# Learning to bind the RiboL-PSP-HEPN domain-containing protein

Target, RiboL-PSP-HEPN domain-containing protein (bacterial): MEQFDFFGQQLFEEAKYYLENAKLESENAAKAEAFMHASLLLGMSALEAYVNSISEELCKSFNLSIYERSLLSEKQIKINNGSLDLSSSLKMIRLIDRIEFIYCKYSHKAITNEDEWDRSIKQTIDLRNNLVHPKTKIQISYTQVETALNSILNTVNKLFNAVYKQNVPIFNYGLQSIYLE

Starting binder, a nanobody (VHH), numbered straight along its chain: QVQLVESGGGSVQAGGSLRLSCAASGYTSSIKVFGWFRQAPGKEREGVAALVVKYGSTYYADSVKGRFTVSLDNAKNTVYLQMNSLKPEDTALYYCAAAKRLPPRAFDPGEYDYWGQGTQVTVSA

Predicted complex (target, then binder):
Amino acid sequence: MEQFDFFGQQLFEEAKYYLENAKLESENAAKAEAFMHASLLLGMSALEAYVNSISEELCKSFNLSIYERSLLSEKQIKINNGSLDLSSSLKMIRLIDRIEFIYCKYSHKAITNEDEWDRSIKQTIDLRNNLVHPKTKIQISYTQVETALNSILNTVNKLFNAVYKQNVPIFNYGLQSIYLE
Amino acid sequence: QVQLVESGGGSVQAGGSLRLSCAASGYTSSIKVFGWFRQAPGKEREGVAALVVKYGSTYYADSVKGRFTVSLDNAKNTVYLQMNSLKPEDTALYYCAAAKRLPPRAFDPGEYDYWGQGTQVTVSA
């Protein structure tokens, strides 16, 4: 696997750094809230980057059906001279569907209601969606963002173990960022 | 600002060892990643090794994995590249580099903010 591709990790380190700054901000609640919003959004972007990177790696395999490749690459299927192929047209696939597909296919396990990580990441996705598409004014607590980032880290690690049979390199560093001195 | 000064280059026979040093000075707390790069004549600069300062995690190009080791002495602000089992194809000008943020790709030279002058390594057959 491309251990040299730091893009997901770069975004996750930034998310951790903003959460650290939110905790350190004792005087201005609005500033702390801005840090928490940035942290949550960057954490979700990191998750998407990891999923995209894993999906791109998996799509190089010729052991996938065209439907599986379509789902992983987010590209529509077209017919070209009687053969099925991927088009350049994009197909929007829910992030959770891509995550669950990768996990189930490569771990050879079904997801059940015993899988706390799956429930937790769904709650995290809902939290991000409520932030960017609010029906009412929302207030996000430090604990909610902390839980969300841990959920993202655990989810990425579940995918790494399913696909690469190893932990994601950042797993043991938790929510401590490289930027806080 | 940060200054990087490499040392330890030289000539060795194939199978030999060298240890490169890179002393960092100035605002070194801003450095998040150290990288070693090399450039052989007529070739593009390529990444060799990288180290994430806070975690101590290390990354290596496939061509040097198992033979080279990058390490950091925080007390001296000095990063090292231990090069063992050297081959003629390791002959190059070796650069130390530092980044203020985690680069999206460990071996993208455009993501590194500070560069040393380079130190020559020559490996004879």

Every structure here is modelled, and every effect on binding is a computed judgement drawn from how a structure prediction model rated the interface; nothing was measured.

## The CDR2 loop

Y55 of the binder sits in CDR2. Its side chain hydrogen-bonds to the target's E13 and K16 and to the backbone of Q176, and it packs against E13, Y173 and I178. If we make Y55->I, do we lose affinity?

Yes, predicted affinity falls, so the parent sequence stays as it is. I55 still packs against the target's Y173 and I178, and adds I170, but its side chain cannot hydrogen-bond. The loss of those polar links probably outweighs the extra greasy contact.

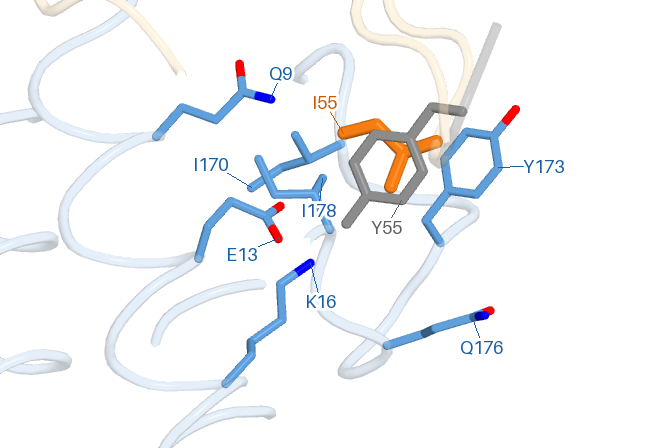
Close-up of Y55->I, with the old side chain gray, the new one orange and target residues including E13, K16, Y173 and I178 blue. Throughout, dashed lines are the polar contacts of just the one model drawn; the description keeps to bonds found in a majority of the models.

Two positions along, the binder's S57 only grazes the target's Y173. I'd welcome your opinion on whether S57->F pushes the affinity of the binder up or down.

Down, by the prediction, and the parent sequence is kept. F57 does gain contacts, with the target's P169, I170 and Y173. Perhaps a bulky ring is simply too large to sit well here.

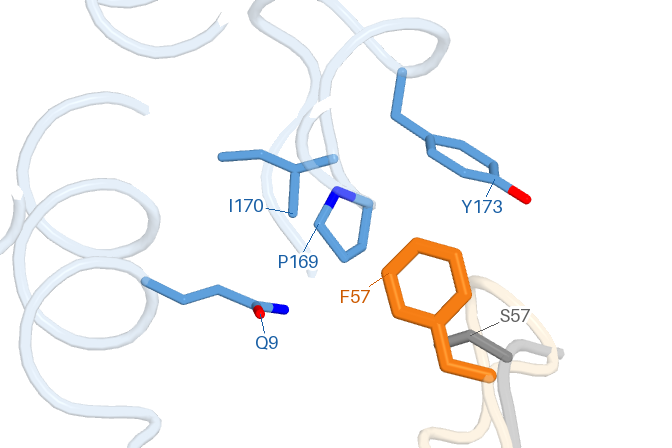
Close-up of S57->F near the target's P169, I170 and Y173.

Back to Y55, with its hydrogen bonds to the target's E13, K16 and Q176. Does the Y55->L variant bind the target more tightly than the parent sequence does?

No, it is predicted to bind far less tightly, and it is set aside. The model cannot place L55 against the target with any confidence, so there are no new contacts to read. Leucine, like isoleucine, lacks the polar group that tyrosine offers, which may be the reason.

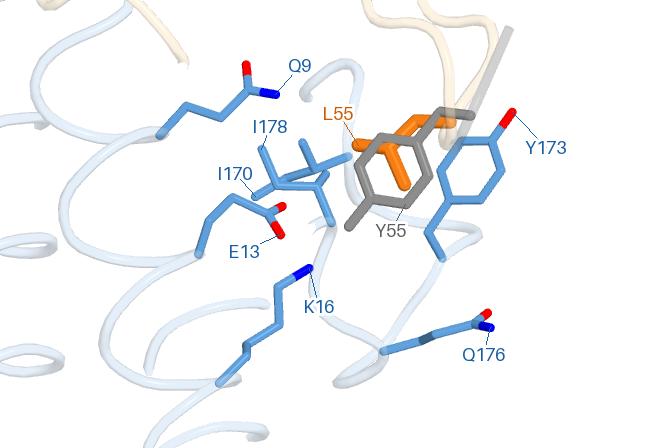
Close-up of Y55->L, with the target's E13, K16, Y173 and I178 among the residues drawn.

Y59, at the far end of CDR2, packs against two aromatic residues of the target, F4 and F6. Would Y59->N leave the binder binding any differently from the parent sequence?

Yes, more weakly, according to the model, so Y59 remains. N59 keeps F6 and touches the target's D5, but loses F4. A small polar side chain is likely a poor substitute for an aromatic ring beside phenylalanines.

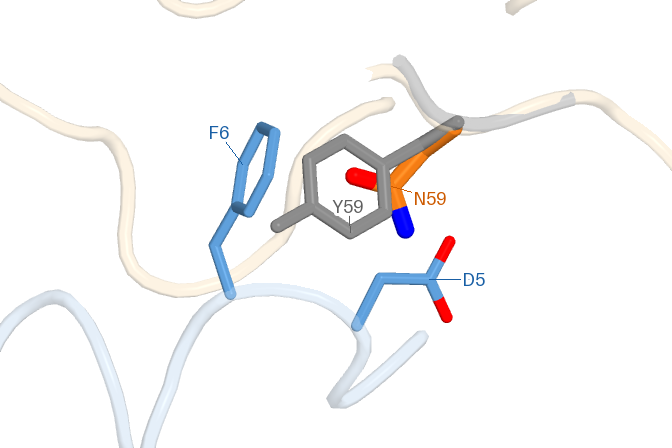
Close-up of Y59->N beside the target's D5 and F6, with the old binder laid onto the new pose.

## The CDR3 loop

F107, late in CDR3, packs against the target's F4. Could you give me your verdict on F107->I: a help, a hindrance, or neither for binding the target?

A hindrance, as predicted, and the parent sequence does not change. I107 makes no steady contact with the target. Isoleucine is smaller and not aromatic, which may be why it loses its hold on F4.

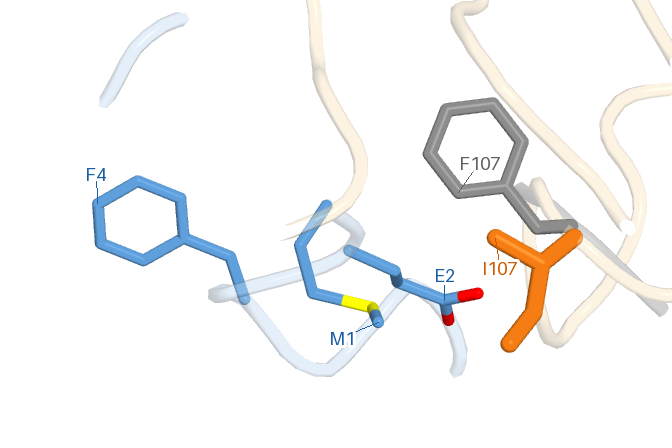
Close-up of F107->I near the target's M1, E2 and F4.

L102 lies deeper in the interface. Its side chain packs against the target's F6, Q9 and Q10, while its backbone hydrogen-bonds to Q10 and Y179. If we make L102->T, do we lose affinity?

Yes, and the predicted loss is large; L102 stays. The model finds no trustworthy placement for T102. Threonine is shorter and more polar, so it probably fills this greasy contact less well.

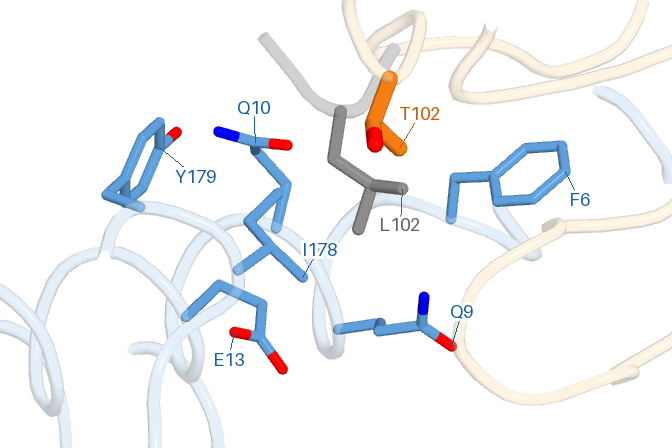
Close-up of L102->T, with the target's F6, Q9, Q10 and Y179 among the residues drawn.

## From CDR2 across to CDR1 and CDR3

V52 of the binder, in CDR2, makes only a light touch on the target's I178. Is V52->I likely to push the binder's affinity up or down?

Up, the model predicts, and I52 joins the parent sequence from here on. I52 brushes the target's Q9 as well as I178. The extra carbon may fill space slightly better, though contacts this faint hardly explain the gain.

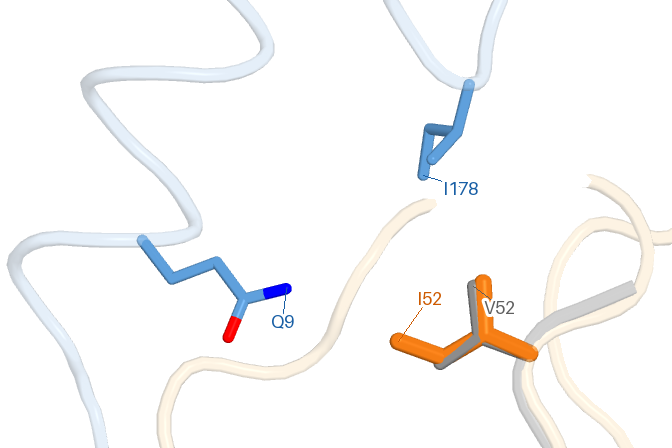
Close-up of V52->I near the target's Q9 and I178.

Now two mutations at once. K32, in CDR1, packs against the target's I178 and Y179 and forms a salt bridge with E181. P103, in CDR3, lightly touches Q10. Does the K32->H/P103->N variant bind more tightly than the parent sequence?

No, far less tightly by prediction, and neither mutation is carried forward. Neither new side chain is placed with confidence. Histidine is shorter than lysine and mostly uncharged at neutral pH, which could weaken the pairing with E181, but the pair cannot tell us which mutation does the harm.

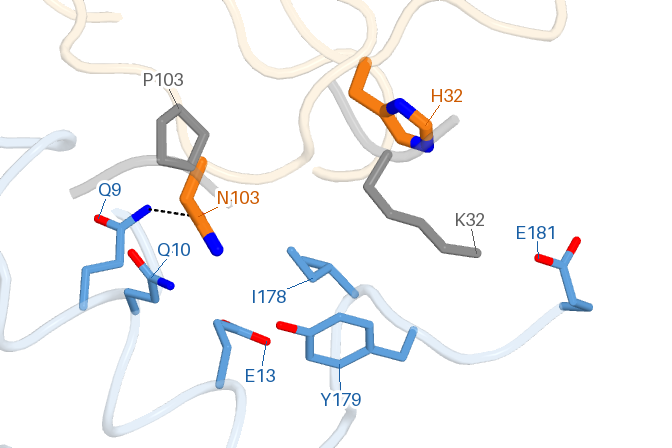
Close-up of K32->H and P103->N, with the target's Q10, I178, Y179 and E181 among the residues drawn.

P104, next in CDR3, holds the target's F6 through a backbone-to-backbone hydrogen bond and packs against Q10. Would P104->H leave the binder binding any differently?

No, essentially no differently, on the computed ranking, so P104 is retained. H104 keeps the backbone bond, adds a hydrogen bond to the target's Q10 and packs against F7. Why these additions bring no predicted benefit is not clear from the contacts.

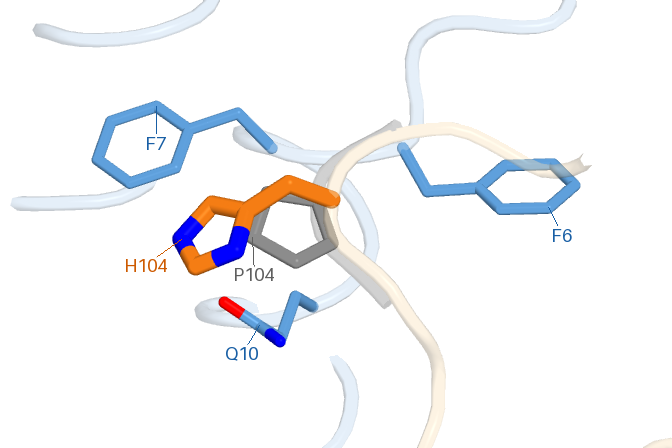
Close-up of P104->H beside the target's F6, F7 and Q10.

## CDR2 and CDR3 revisited

S57 still just skims the target's Y173. What is your verdict on S57->W: help, hindrance, or neither?

A hindrance, and a large one in the prediction; serine stays. W57 packs against the target's P169, I170 and Y173 and even hydrogen-bonds to Y173. As with phenylalanine, more contact comes with weaker predicted binding, so bulk again seems the likeliest problem.

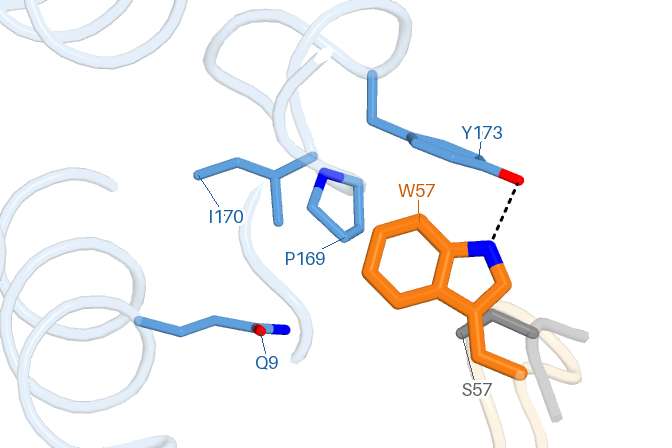
Close-up of S57->W near the target's P169, I170 and Y173.

In CDR3, R101 packs against the target's Y179. Its neighbor L102 packs against Q9 and Q10, with backbone hydrogen bonds to Q10 and Y179. If we make R101->Q/L102->S, do we lose affinity?

Yes, predicted affinity drops sharply, and both original residues stay. Neither replacement has a reliable position in the model. Serine is small and polar, a likely handicap where leucine packs, but the share owed to R101->Q remains unknown.

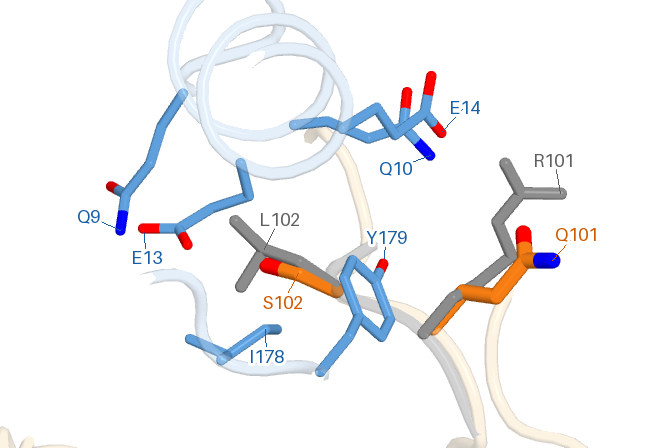
Close-up of R101->Q and L102->S near the target's Q9, Q10 and Y179, with the variant laid onto the earlier design's pose.

Y55->L returns, this time in a parent sequence that carries I52. Y55 makes the same contacts as before, including its bonds to the target's E13, K16 and Q176. Up or down?

Down, the model says, though less steeply than in the first background, and Y55 is kept. L55 is now placed with confidence: it packs against the target's Y173 and I178, and its backbone hydrogen-bonds to Y173. The side chain's polar links are gone, which plausibly accounts for the fall.

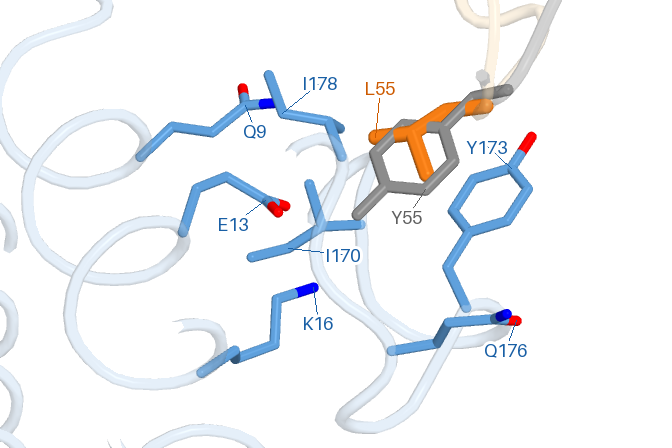
Close-up of Y55->L in the newer parent sequence, with the target's E13, K16, Y173 and I178 among the residues drawn.

Histidine is a ring that can hydrogen-bond, so it looks closer to tyrosine. Does the Y55->H variant bind more tightly than the parent sequence?

No, far less tightly, as modelled, and tyrosine holds its place. H55 packs against the target's Y173 and I178 with a backbone bond to Y173, yet makes none of tyrosine's side-chain bonds to E13, K16 or Q176. Being polar is evidently not enough if those partners are lost.

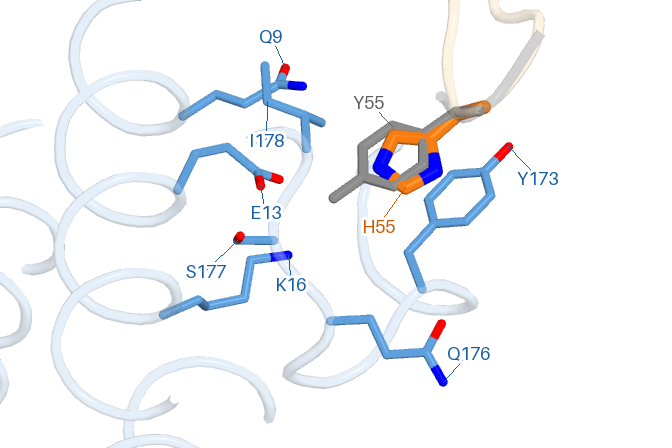
Close-up of Y55->H, with the target's E13, K16, Y173 and Q176 among the residues drawn.

## CDR1 and the tip of CDR3

V33, in CDR1, has no steady contact with the target. P104 has its backbone bond to F6 and its packing on Q10. Would V33->I/P104->K leave the binder binding any differently?

Yes, more strongly, by prediction, and both mutations enter the parent sequence. I33 grazes the target's F6. K104 keeps the backbone bond to F6, adds one to F7 and packs against F7, giving up Q10. Lysine's long chain may suit F7, but the two mutations arrive together, so neither can claim the gain.

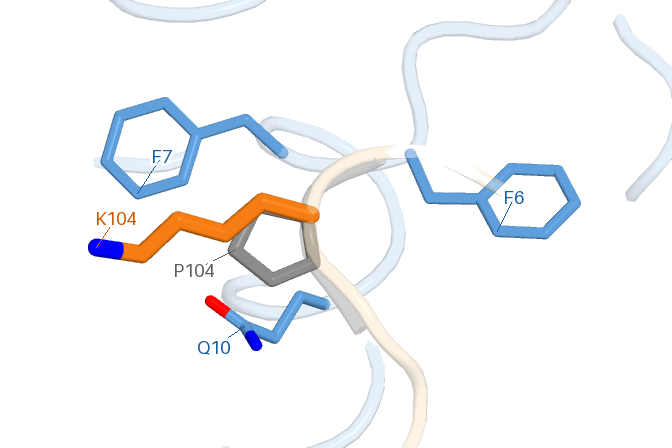
Close-up of P104->K beside the target's F6, F7 and Q10.

F107 packs against the target's F4, as it did at the start. Is F107->N a help, a hindrance, or neither?

A help, the model predicts, and N107 is carried forward. It still packs against F4, unlike isoleucine in the earlier background. Elsewhere, the binder's I52 now packs against F6 and its A61 against F4. Keeping F4 in reach may matter, but the contacts do not fully explain why asparagine outranks phenylalanine.

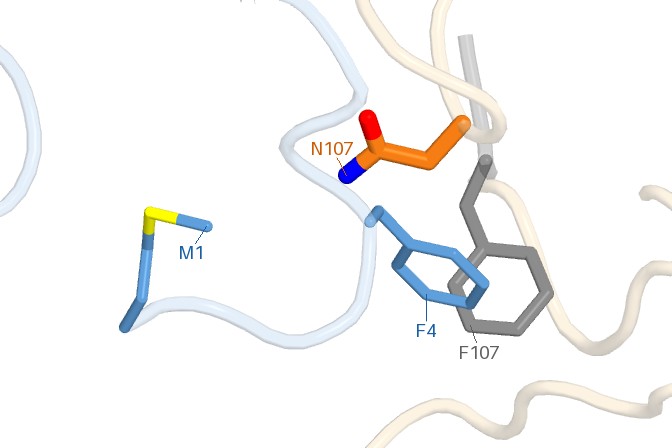
Close-up of F107->N near the target's M1 and F4.

One more pair joins CDR2 to CDR3. Y55 keeps its full set of contacts, and L102 now packs against the target's F6, Q9, Q10 and I178, with backbone bonds to Q10 and Y179. If we make Y55->P/L102->F, do we lose affinity?

Yes, heavily, in the prediction, and the parent sequence stands. Neither new residue is placed with confidence. Proline cannot supply tyrosine's side-chain hydrogen bonds, a probable part of the loss; whether L102->F hurts by itself is untested.

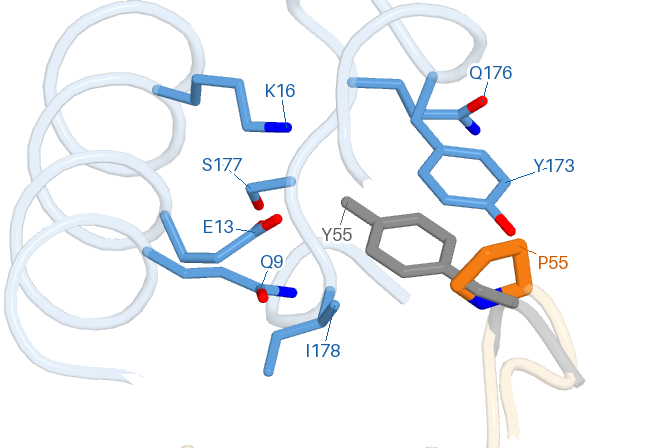
Close-up of Y55->P, with the target's E13, K16, Y173 and Q176 among the residues drawn and the variant laid onto the earlier design's pose.

## The whole interface

The best design overall carries V33->I, V52->I, P104->K and F107->N, and is predicted to bind far better than the starting binder: QVQLVESGGGSVQAGGSLRLSCAASGYTSSIKIFGWFRQAPGKEREGVAALIVKYGSTYYADSVKGRFTVSLDNAKNTVYLQMNSLKPEDTALYYCAAAKRLPKRANDPGEYDYWGQGTQVTVSA

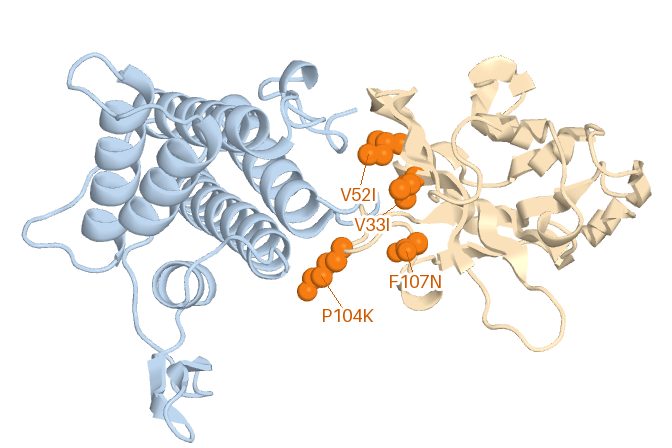
The whole final complex, target pale blue and binder pale orange, with the side chains that differ from the start as orange spheres.

What does this target want from a binder? The predictions favor a tyrosine at 55, able to pack against the target's Y173 and I178 while hydrogen-bonding to E13, K16 and the backbone of Q176. Isoleucine, leucine and histidine all fall short there, and so does proline, though only tested alongside another change. At 102 they favor a greasy side chain of leucine's size: threonine fares badly alone, serine fares badly in a pair, and phenylalanine remains unresolved.

An aromatic residue at 59 suits the target's F4 and F6 better than asparagine does. Position 57 is best kept small, since both large aromatics lower predicted binding despite touching more of the target. At 52, isoleucine is favored over valine. At 107, asparagine is favored and isoleucine is not, although they were tried in different backgrounds.

Position 104 tolerates histidine and accepts lysine, whose benefit cannot be separated from that of I33. K32 and P103 are safest left alone, as is R101, because changes there were tried only in pairs that did poorly. Above all, the predictions warn against counting contacts: what a side chain offers, and whether it fits, appears to matter more than how much it touches.